Target, the transcriptional repressor PagR from Planctomycetota: MQSASKPTEQELELKVLEMAADVLKVLAHPYRLKIVELLSENRLSVGDLAEHLDLAHNAVSQHLSQMKAHGILDVVRVGRTAYYHVINPNATNVIKCIKEHGCGRKQ

Starting binder, a nanobody numbered sequentially along its chain: QVQLVESGGGSVQAGGSLRLSCAASGTTDRLHVLGWFRQAPGKEREGVAALIADGGPAYYADSVKGRFTVSLDNAKNTVYLQMNSLKPEDTALYYCAADEKGGGDLFSESSYKYWGQGTQVTVSA

Modelled complex:
Amino acid sequence: MQSASKPTEQELELKVLEMAADVLKVLAHPYRLKIVELLSENRLSVGDLAEHLDLAHNAVSQHLSQMKAHGILDVVRVGRTAYYHVINPNATNVIKCIKEHGCGRKQ
Amino acid sequence: QVQLVESGGGSVQAGGSLRLSCAASGTTDRLHVLGWFRQAPGKEREGVAALIADGGPAYYADSVKGRFTVSLDNAKNTVYLQMNSLKPEDTALYYCAADEKGGGDLFSESSYKYWGQGTQVTVSA
Repeated sequence: MQSASKPTEQELELKVLEMAADVLKVLAHPYRLKIVELLSENRLSVGDLAEHLDLAHNAVSQHLSQMKAHGILDVVRVGRTAYYHVINPNATNVIKCIKEHGCGRKQ
Repeated sequence: QVQLVESGGGSVQAGGSLRLSCAASGTTDRLHVLGWFRQAPGKEREGVAALIADGGPAYYADSVKGRFTVSLDNAKNTVYLQMNSLKPEDTALYYCAADEKGGGDLFSESSYKYWGQGTQVTVSA
């Protein structure tokens, strides 16, 4: 006979949750979520992203700058072209979760 | 602090394939960017492929996109350049390069501190 085991006592520290909340605030925008999706699957320039999102170049650059400032993206230069890429695996995991479960599927 | 040694060059007919290797030794855990350059006779050295370490993306020159693939085996500290559908225009001395920061243009020689001695690739028509 075996009693139900309790979950382990390993809890996330509040400091870790504060860092995660900051990342989630930055990602709480449909264009930013789309940027993470596109960059996780493709090597796209700022111009490519602007075309894909139907946004002005400077509007896309503002999103990218904010996402970089919060550790979601980094940038490299190839010739005259800037390419952003995802450096935070939790951002990629958010997109994966959305694709697998969708909004409203759990409601 | 880092030494790079290329190997795998040789002669191949057009349409053929070769895989170049670049073995890295020394303090390799700090390397952030890895690149492949080539220099054809009488021409300046040009970047052909670059890789951001630790699962980062790869980038390719337009002239090789779709034909060349760069990869890294962390266990062996070895960078590979798989070259498929080779053309006579790909004939060159191929160099492996690496840097700890990668703060500049990935296809600029000045972005890389460490360099190998080169391996020759010759593609016959």

The site is a patch of target β-strands, including Val76, Arg77, Val78, Tyr83 and His85, beside a loop bearing Arg43. The binder reaches it with CDR2 (Pro57, Ala58, Tyr59) and CDR3 (Asp105, Leu106, Phe107). Structures and effects on binding are computed estimates, not measurements. Each round places substitutions in the parent, the best binder so far, and only an improved variant replaces it.

Round 1 is D105Y+L106D. The binder's Asp105 touches target Val78 and hydrogen-bonds to the Gly79 backbone, while Leu106 rests on Val76 and Val78 and pairs backbones with Arg77. The double substitution is predicted to reduce affinity. The variant has no reliable placement, perhaps because a carboxylate makes a poor partner for two valines.

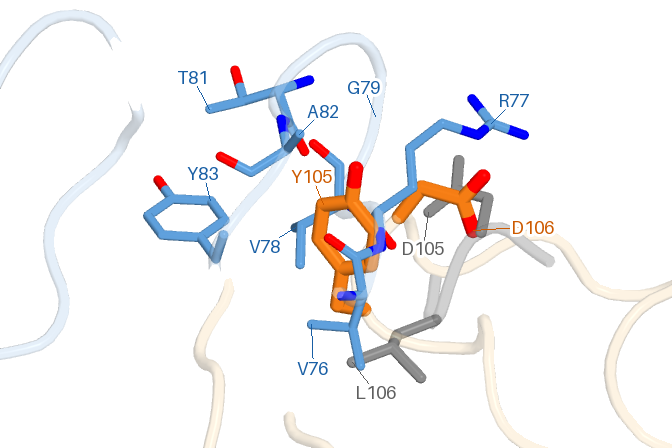
D105Y+L106D overlaid on the parent pose near target Val76, Arg77, Val78 and Gly79, with old side chains gray, new ones orange and target residues blue. Each close-up shows one of several predicted models, with close polar atoms joined by dashes; the text goes by what most predictions agree on, which may be fewer bonds.

Round 2 is P57F+G102S+D105E. Pro57 lies against target Arg43 and His85, Gly102 has no steady contact, and Asp105 meets Val78 and Gly79. The predicted effect on affinity is strongly beneficial, and the variant becomes the parent. Phe57 spreads over target Glu41, Asn42 and Arg43, while Glu105 lies against Arg77. Ser102 hydrogen-bonds to Asp74 and, through its backbone, to His85.

Unchanged binder residues join in: Ile52 reaches target His85, the Gly103 backbone bonds to Asp74, and Gly104 pairs backbones with Val75. CDR3 seems to settle along the target strand, though no one substitution can take the credit.

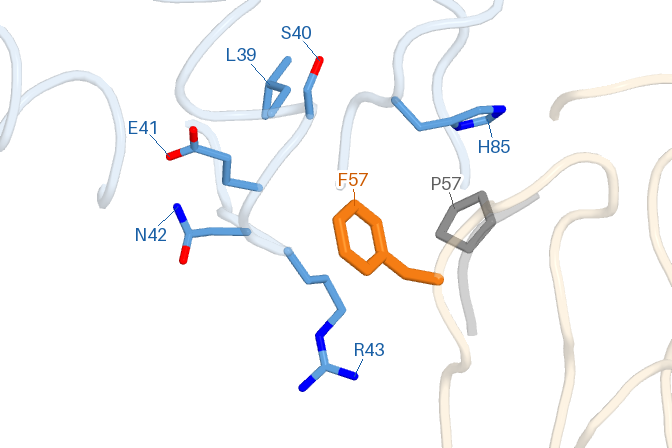
P57F beside target Glu41, Asn42, Arg43 and His85.

Round 3 is Y59D+G104R+L106E. Tyr59 covers target Arg43, Val76, Val78 and Tyr83. Gly104 pairs backbones with Val75 and Arg77, and Leu106 sits on Val76 and Val78. The set renders the binder far less potent in prediction, and no dependable pose emerges. Two acids on a largely nonpolar patch would be costly to desolvate, and Arg104 may crowd the backbone pairing.

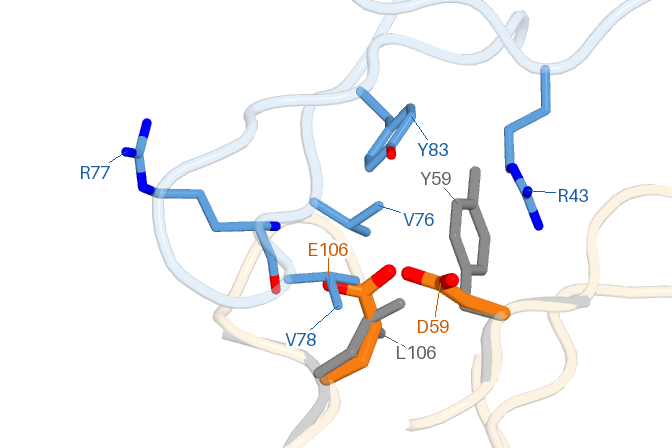
Y59D+L106E overlaid on the parent pose near target Arg43, Val76, Val78 and Tyr83.

Round 4 is Y59L+S102T+L106F. Tyr59 and Leu106 share target Val76 and Val78, and Ser102 bonds to Asp74 and His85. Against the parent, computed binding comes out far worse. Thr102 keeps serine's bonds and adds target Ile87, but Leu59 loses Arg43 and Tyr83, and Phe106 loses Val78 and the Arg77 pairing. Binder Phe57 shifts from Glu41 and Asn42 toward Val76 and Tyr83, and Phe107 leaves Val78. Shape apparently matters here as well as hydrophobicity.

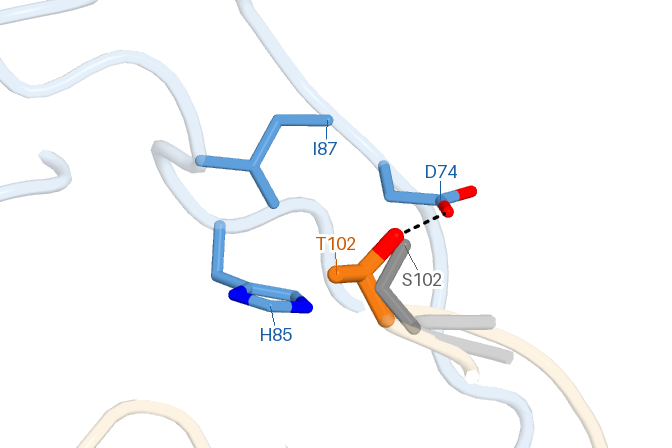
S102T beside target Asp74, His85 and Ile87.

Round 5 is S102Y+G103T. Both original residues hydrogen-bond to target Asp74, Gly103 through its backbone. The pair yields a binder expected to grip much less firmly than the parent. Its position is unresolved, possibly because larger side chains keep this stretch from approaching Asp74.

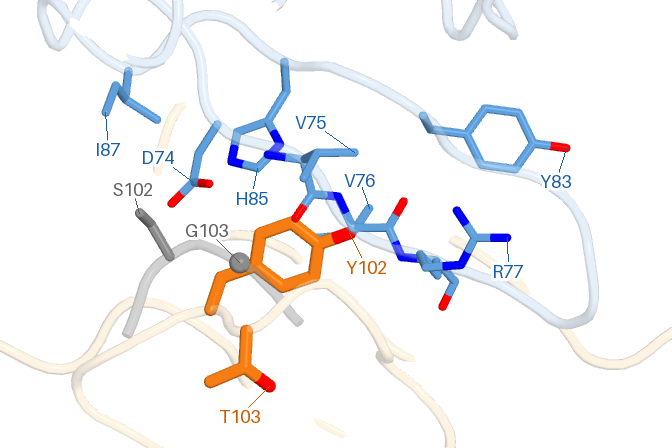
S102Y+G103T overlaid on the parent pose near target Asp74, Val75 and His85.

Round 6 is F57Y+L106M. Phe57 covers target Glu41 to Arg43, and Leu106 contacts Val76, Arg77 and Val78. The calculation suggests poorer binding. Met106 keeps all of leucine's contacts, whereas Tyr57 only grazes Glu41 and Asn42 and loses Arg43. The added hydroxyl is the likelier culprit, although it is not tested alone.

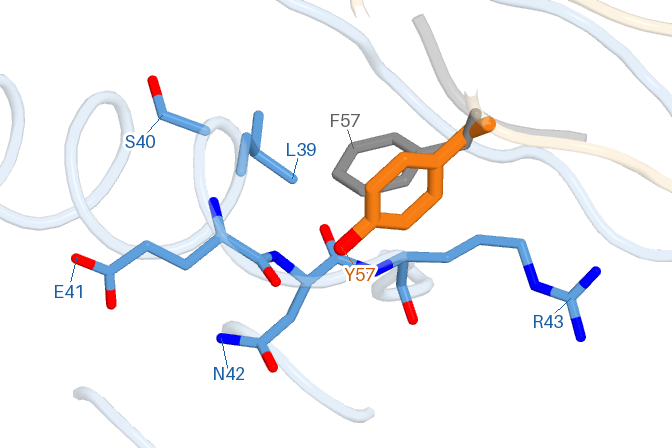
F57Y beside target Glu41, Asn42 and Arg43.

Round 7 is F57I+A58Y+G104Y. Phe57 rests on target Glu41 to Arg43, the Ala58 backbone bonds to Arg43, and Gly104 pairs with Val75 and Arg77. These substitutions are predicted to reduce affinity sharply. No trustworthy complex forms. Added bulk at two backbone contacts could be responsible, as could losing the flat ring at 57.

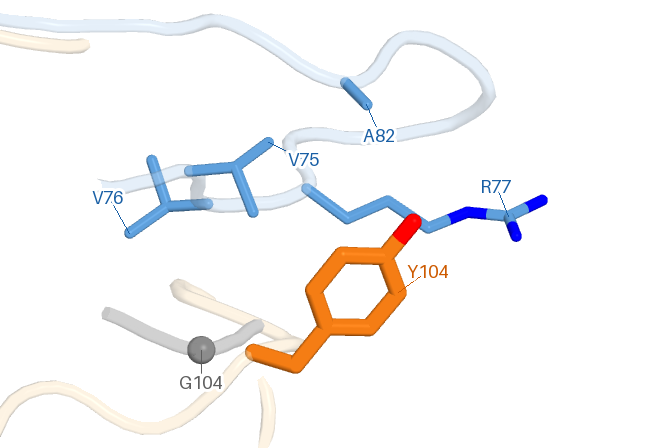
G104Y beside target Val75, Val76 and Arg77.

Round 8 is F57E+E105G+F107N. The outgoing side chains lie on target Glu41 to Arg43, on Arg77 and on Val78, respectively. The expected effect on affinity is severely detrimental, and the binder finds no settled position. Two aromatic surfaces disappear together, and the new acid at 57 may be repelled by target Glu41.

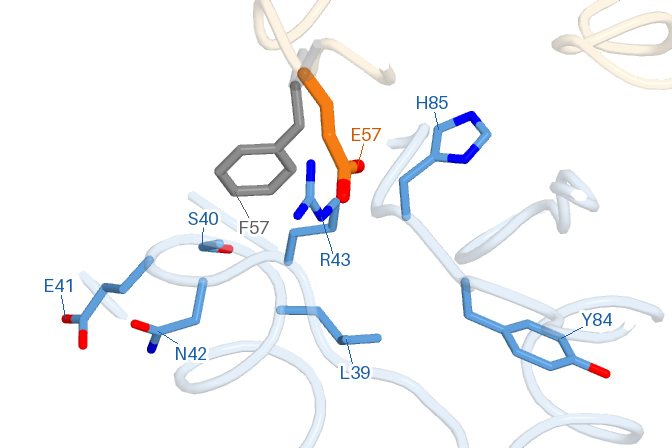
F57E overlaid on the parent pose near target Glu41, Asn42 and Arg43.

Round 9 is F57L+S102V+G104R. Phe57 touches target Glu41 to Arg43, Ser102 bonds to Asp74, and Gly104 pairs with Val75 and Arg77. The combination leaves the binder much less potent by prediction, with an uncertain pose. Valine has no hydroxyl to offer Asp74, and arginine may not fit where glycine lies, but the costs cannot be separated.

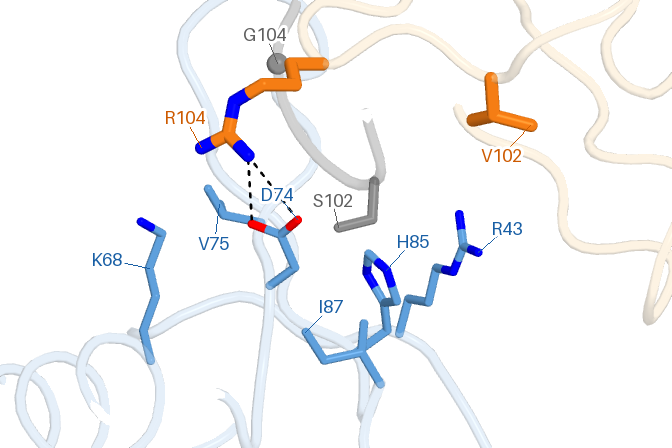
G104R+S102V near target Asp74, Val75 and His85.

Round 10 is Y59Q+G104M+E105Y. Tyr59 spans target Arg43, Val76, Val78 and Tyr83, while Gly104 and Glu105 both meet Arg77. Relative to the parent, modelled binding is far worse. No convincing arrangement appears. Glutamine probably covers the valines poorly, and the variant also gives up a glycine and an acid beside the positive Arg77.

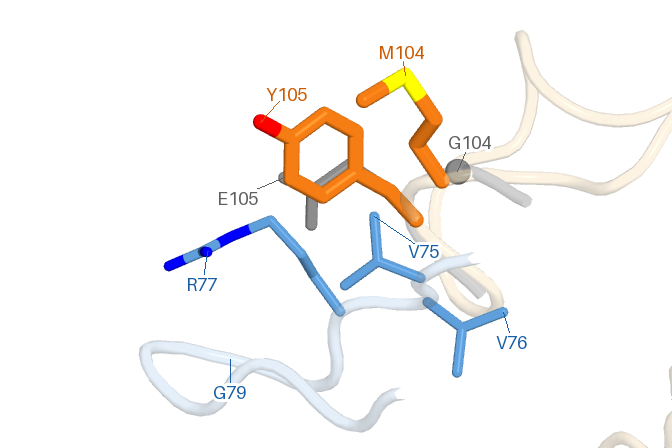
G104M+E105Y overlaid on the parent pose near target Val75, Val76, Arg77 and Gly79.

Round 11 is G103E+G104Y+F107L. The two glycines make backbone bonds to target Asp74, Val75 and Arg77, and Phe107 touches Val78. The resulting binder is predicted to hold the target far less firmly, and cannot be placed with confidence. The glycines may permit a conformation that other residues resist, and Glu103 would bring like charge toward Asp74.

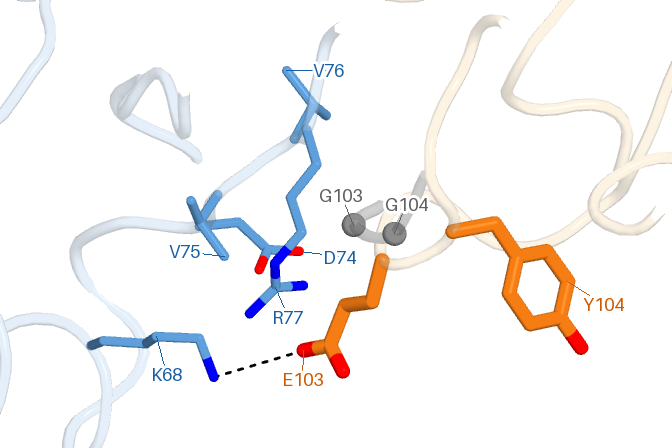
G103E+G104Y beside target Asp74, Val75, Val76 and Arg77.

Round 12 is S102W+E105D+L106I. Ser102 bonds to target Asp74 and His85, Glu105 leans on Arg77, and Leu106 covers Val76 and Val78. Modelling suggests much poorer binding, without a well-defined complex. Tryptophan in place of a small hydrogen-bonding residue is the obvious suspect, but the two conservative substitutions may also contribute.

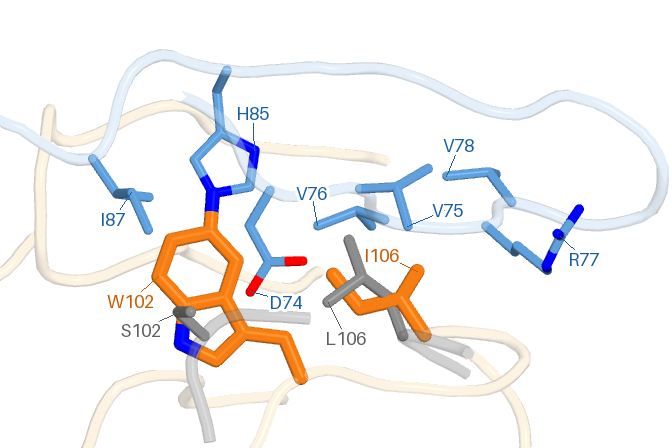
S102W+L106I near target Asp74, Val76, Val78 and His85.

Round 13 is I52L+D54R, both in CDR2. Ile52 touches target His85, and Asp54 has no steady partner. The double substitution is predicted to enhance affinity, and this variant is the new parent. Leu52 still touches His85 and Arg54 finds no lasting contact, so the contacts do not explain the gain.

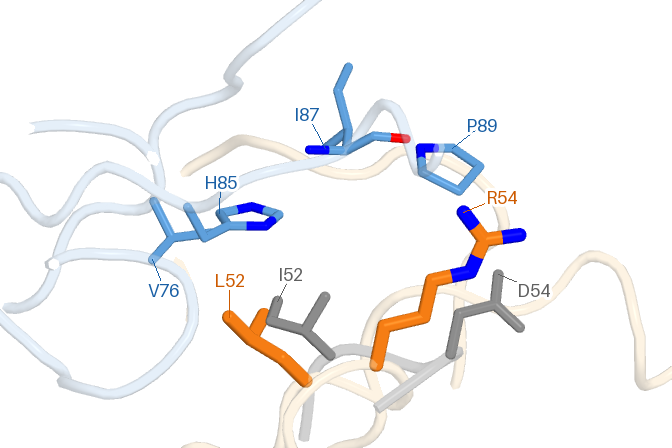
I52L+D54R near target His85, Ile87 and Pro89.

Round 14 is Y59F+G103N+F107G. Tyr59 sits across target Arg43, Val76, Val78 and Tyr83, Gly103 bonds to Asp74, and Phe107 rests on Val78. The computed effect on affinity is strongly detrimental, and the pose becomes unreliable. Removing the ring at 107 or the glycine at 103 could account for this, so the value of the Tyr59 hydroxyl remains open.

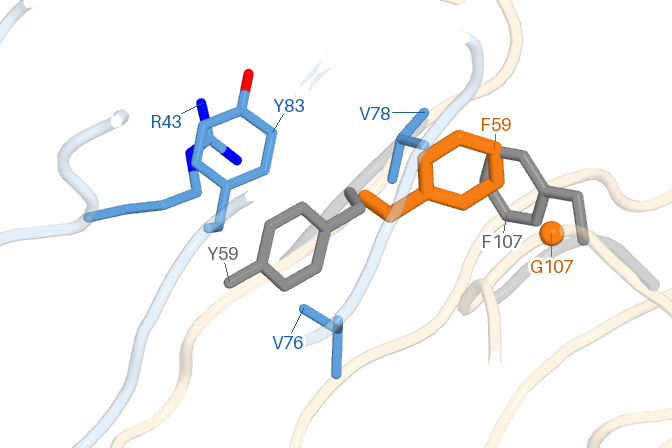
Y59F+F107G overlaid on the parent pose near target Arg43, Val76, Val78 and Tyr83.

Round 15 is F57P+E105D, which restores two starting residues. Phe57 contacts target Glu41 to Arg43, and Glu105 contacts Arg77. The reversions render the binder far less potent in the model, with no stable placement. Ser102 is still present, so it is evidently not sufficient in this background. Phe57, Glu105 or both seem to be needed alongside it.

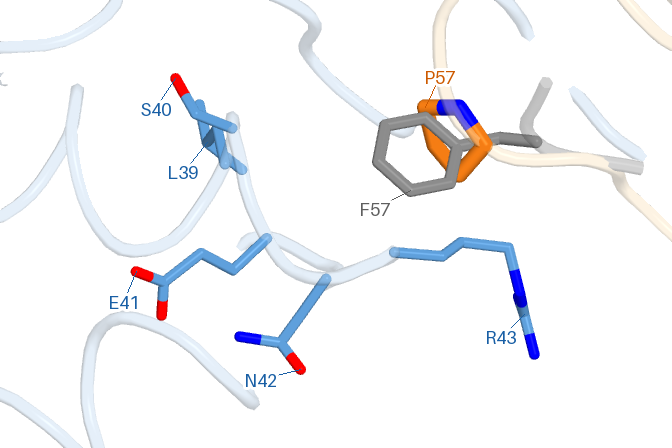
F57P beside target Glu41, Asn42 and Arg43.

Round 16 is H32K+G55N. Neither His32 in CDR1 nor Gly55 in CDR2 touches the target steadily. Compared with the parent, predicted binding is better, and both substitutions are carried forward. Lys32 has no steady contact and Asn55 only brushes target His85, but binder Arg54 now hydrogen-bonds to the target's Val86 backbone. The benefit may be indirect, through the positioning of CDR2.

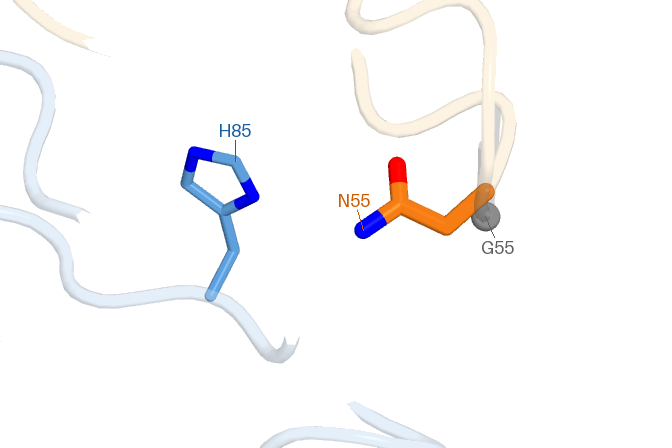
G55N beside target His85.

Round 17 is F57R+Y59I. Phe57 covers target Glu41 to Arg43, and Tyr59 bridges Arg43, Val76, Val78 and Tyr83. The pair gives a binder expected to grip far less firmly than the parent. Arg57 touches Glu41 and Asn42 and bonds to the Ser40 and Glu41 backbones. However, Ile59 retains only Arg43, and binder Arg54 loses its bond to Val86. The new hydrogen bonds apparently do not repay the lost aromatic packing.

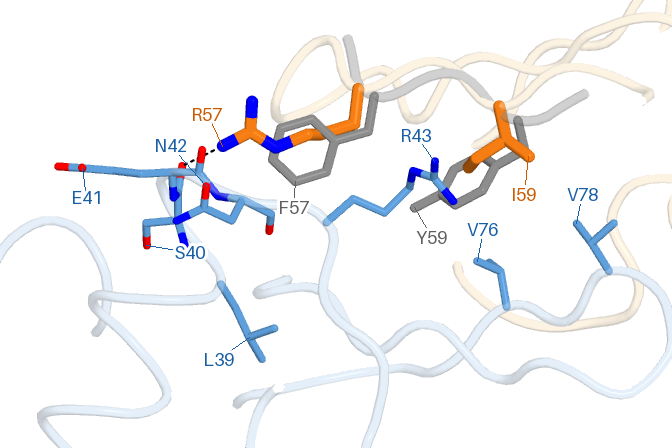
F57R+Y59I near target Ser40, Glu41, Asn42, Arg43, Val76 and Val78.

Round 18 is L52M+F57E. Leu52 lies on target His85, and Phe57 on Glu41 to Arg43. The prediction points to much poorer binding, with no credible pose. As in round 8, replacing the ring with an acid near target Glu41 is a plausible cause, though Met52 is not cleared.

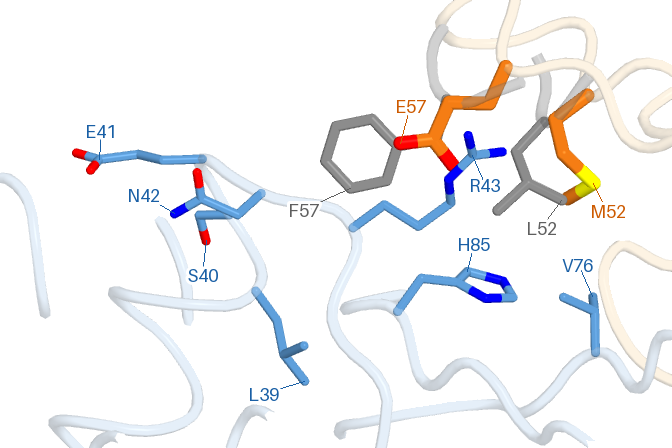
F57E+L52M near target Glu41, Asn42, Arg43 and His85.

The best design is the round 16 variant, H32K+I52L+D54R+G55N+P57F+G102S+D105E relative to the start. It is predicted to bind far better than the starting binder, with a confidently modelled interface.

Final sequence: QVQLVESGGGSVQAGGSLRLSCAASGTTDRLKVLGWFRQAPGKEREGVAALLARNGFAYYADSVKGRFTVSLDNAKNTVYLQMNSLKPEDTALYYCAADEKSGGELFSESSYKYWGQGTQVTVSA

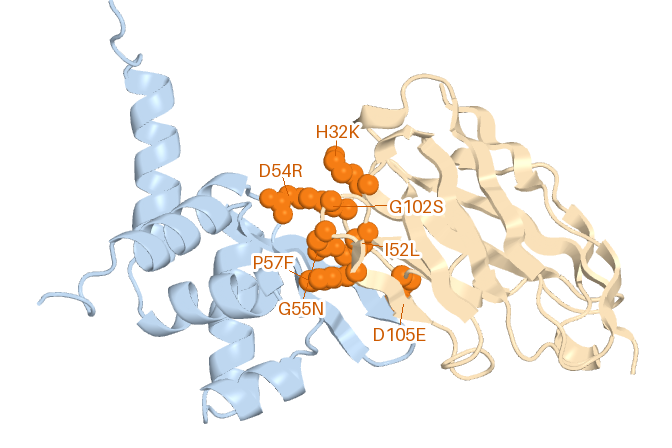
The final complex, with the target pale blue, the binder pale orange and side chains that differ from the start as orange spheres.

The predictions favor a CDR3 that runs closely along the target strand from Asp74 to Val78. That means a small hydroxyl-bearing residue at binder position 102 for Asp74, and glycines at 103 and 104 making backbone bonds. Glu105 lies against target Arg77, Leu106 covers Val76 and Val78 while pairing backbones with Arg77, and Phe107 adds cover on Val78.

In CDR2, they favor two aromatic rings: Phe57 on target Glu41 to Arg43, and Tyr59 bridging Arg43, Val76, Val78 and Tyr83. Between them, the Ala58 backbone bonds to Arg43. At the edge, binder Leu52 meets target His85, and Arg54 bonds to the Val86 backbone while resting on Ile87 and Pro89.

The modelled results argue against bulk at binder positions 102 to 104, acids at 57, 59 or 106, and replacing the rings at 57, 59 or 107. Even similar side chains deserve caution at 57 and 59. Every round changes several residues, so these preferences are inferred from combinations. Once the central contacts are in place, the further predicted gains come from substitutions around their margin.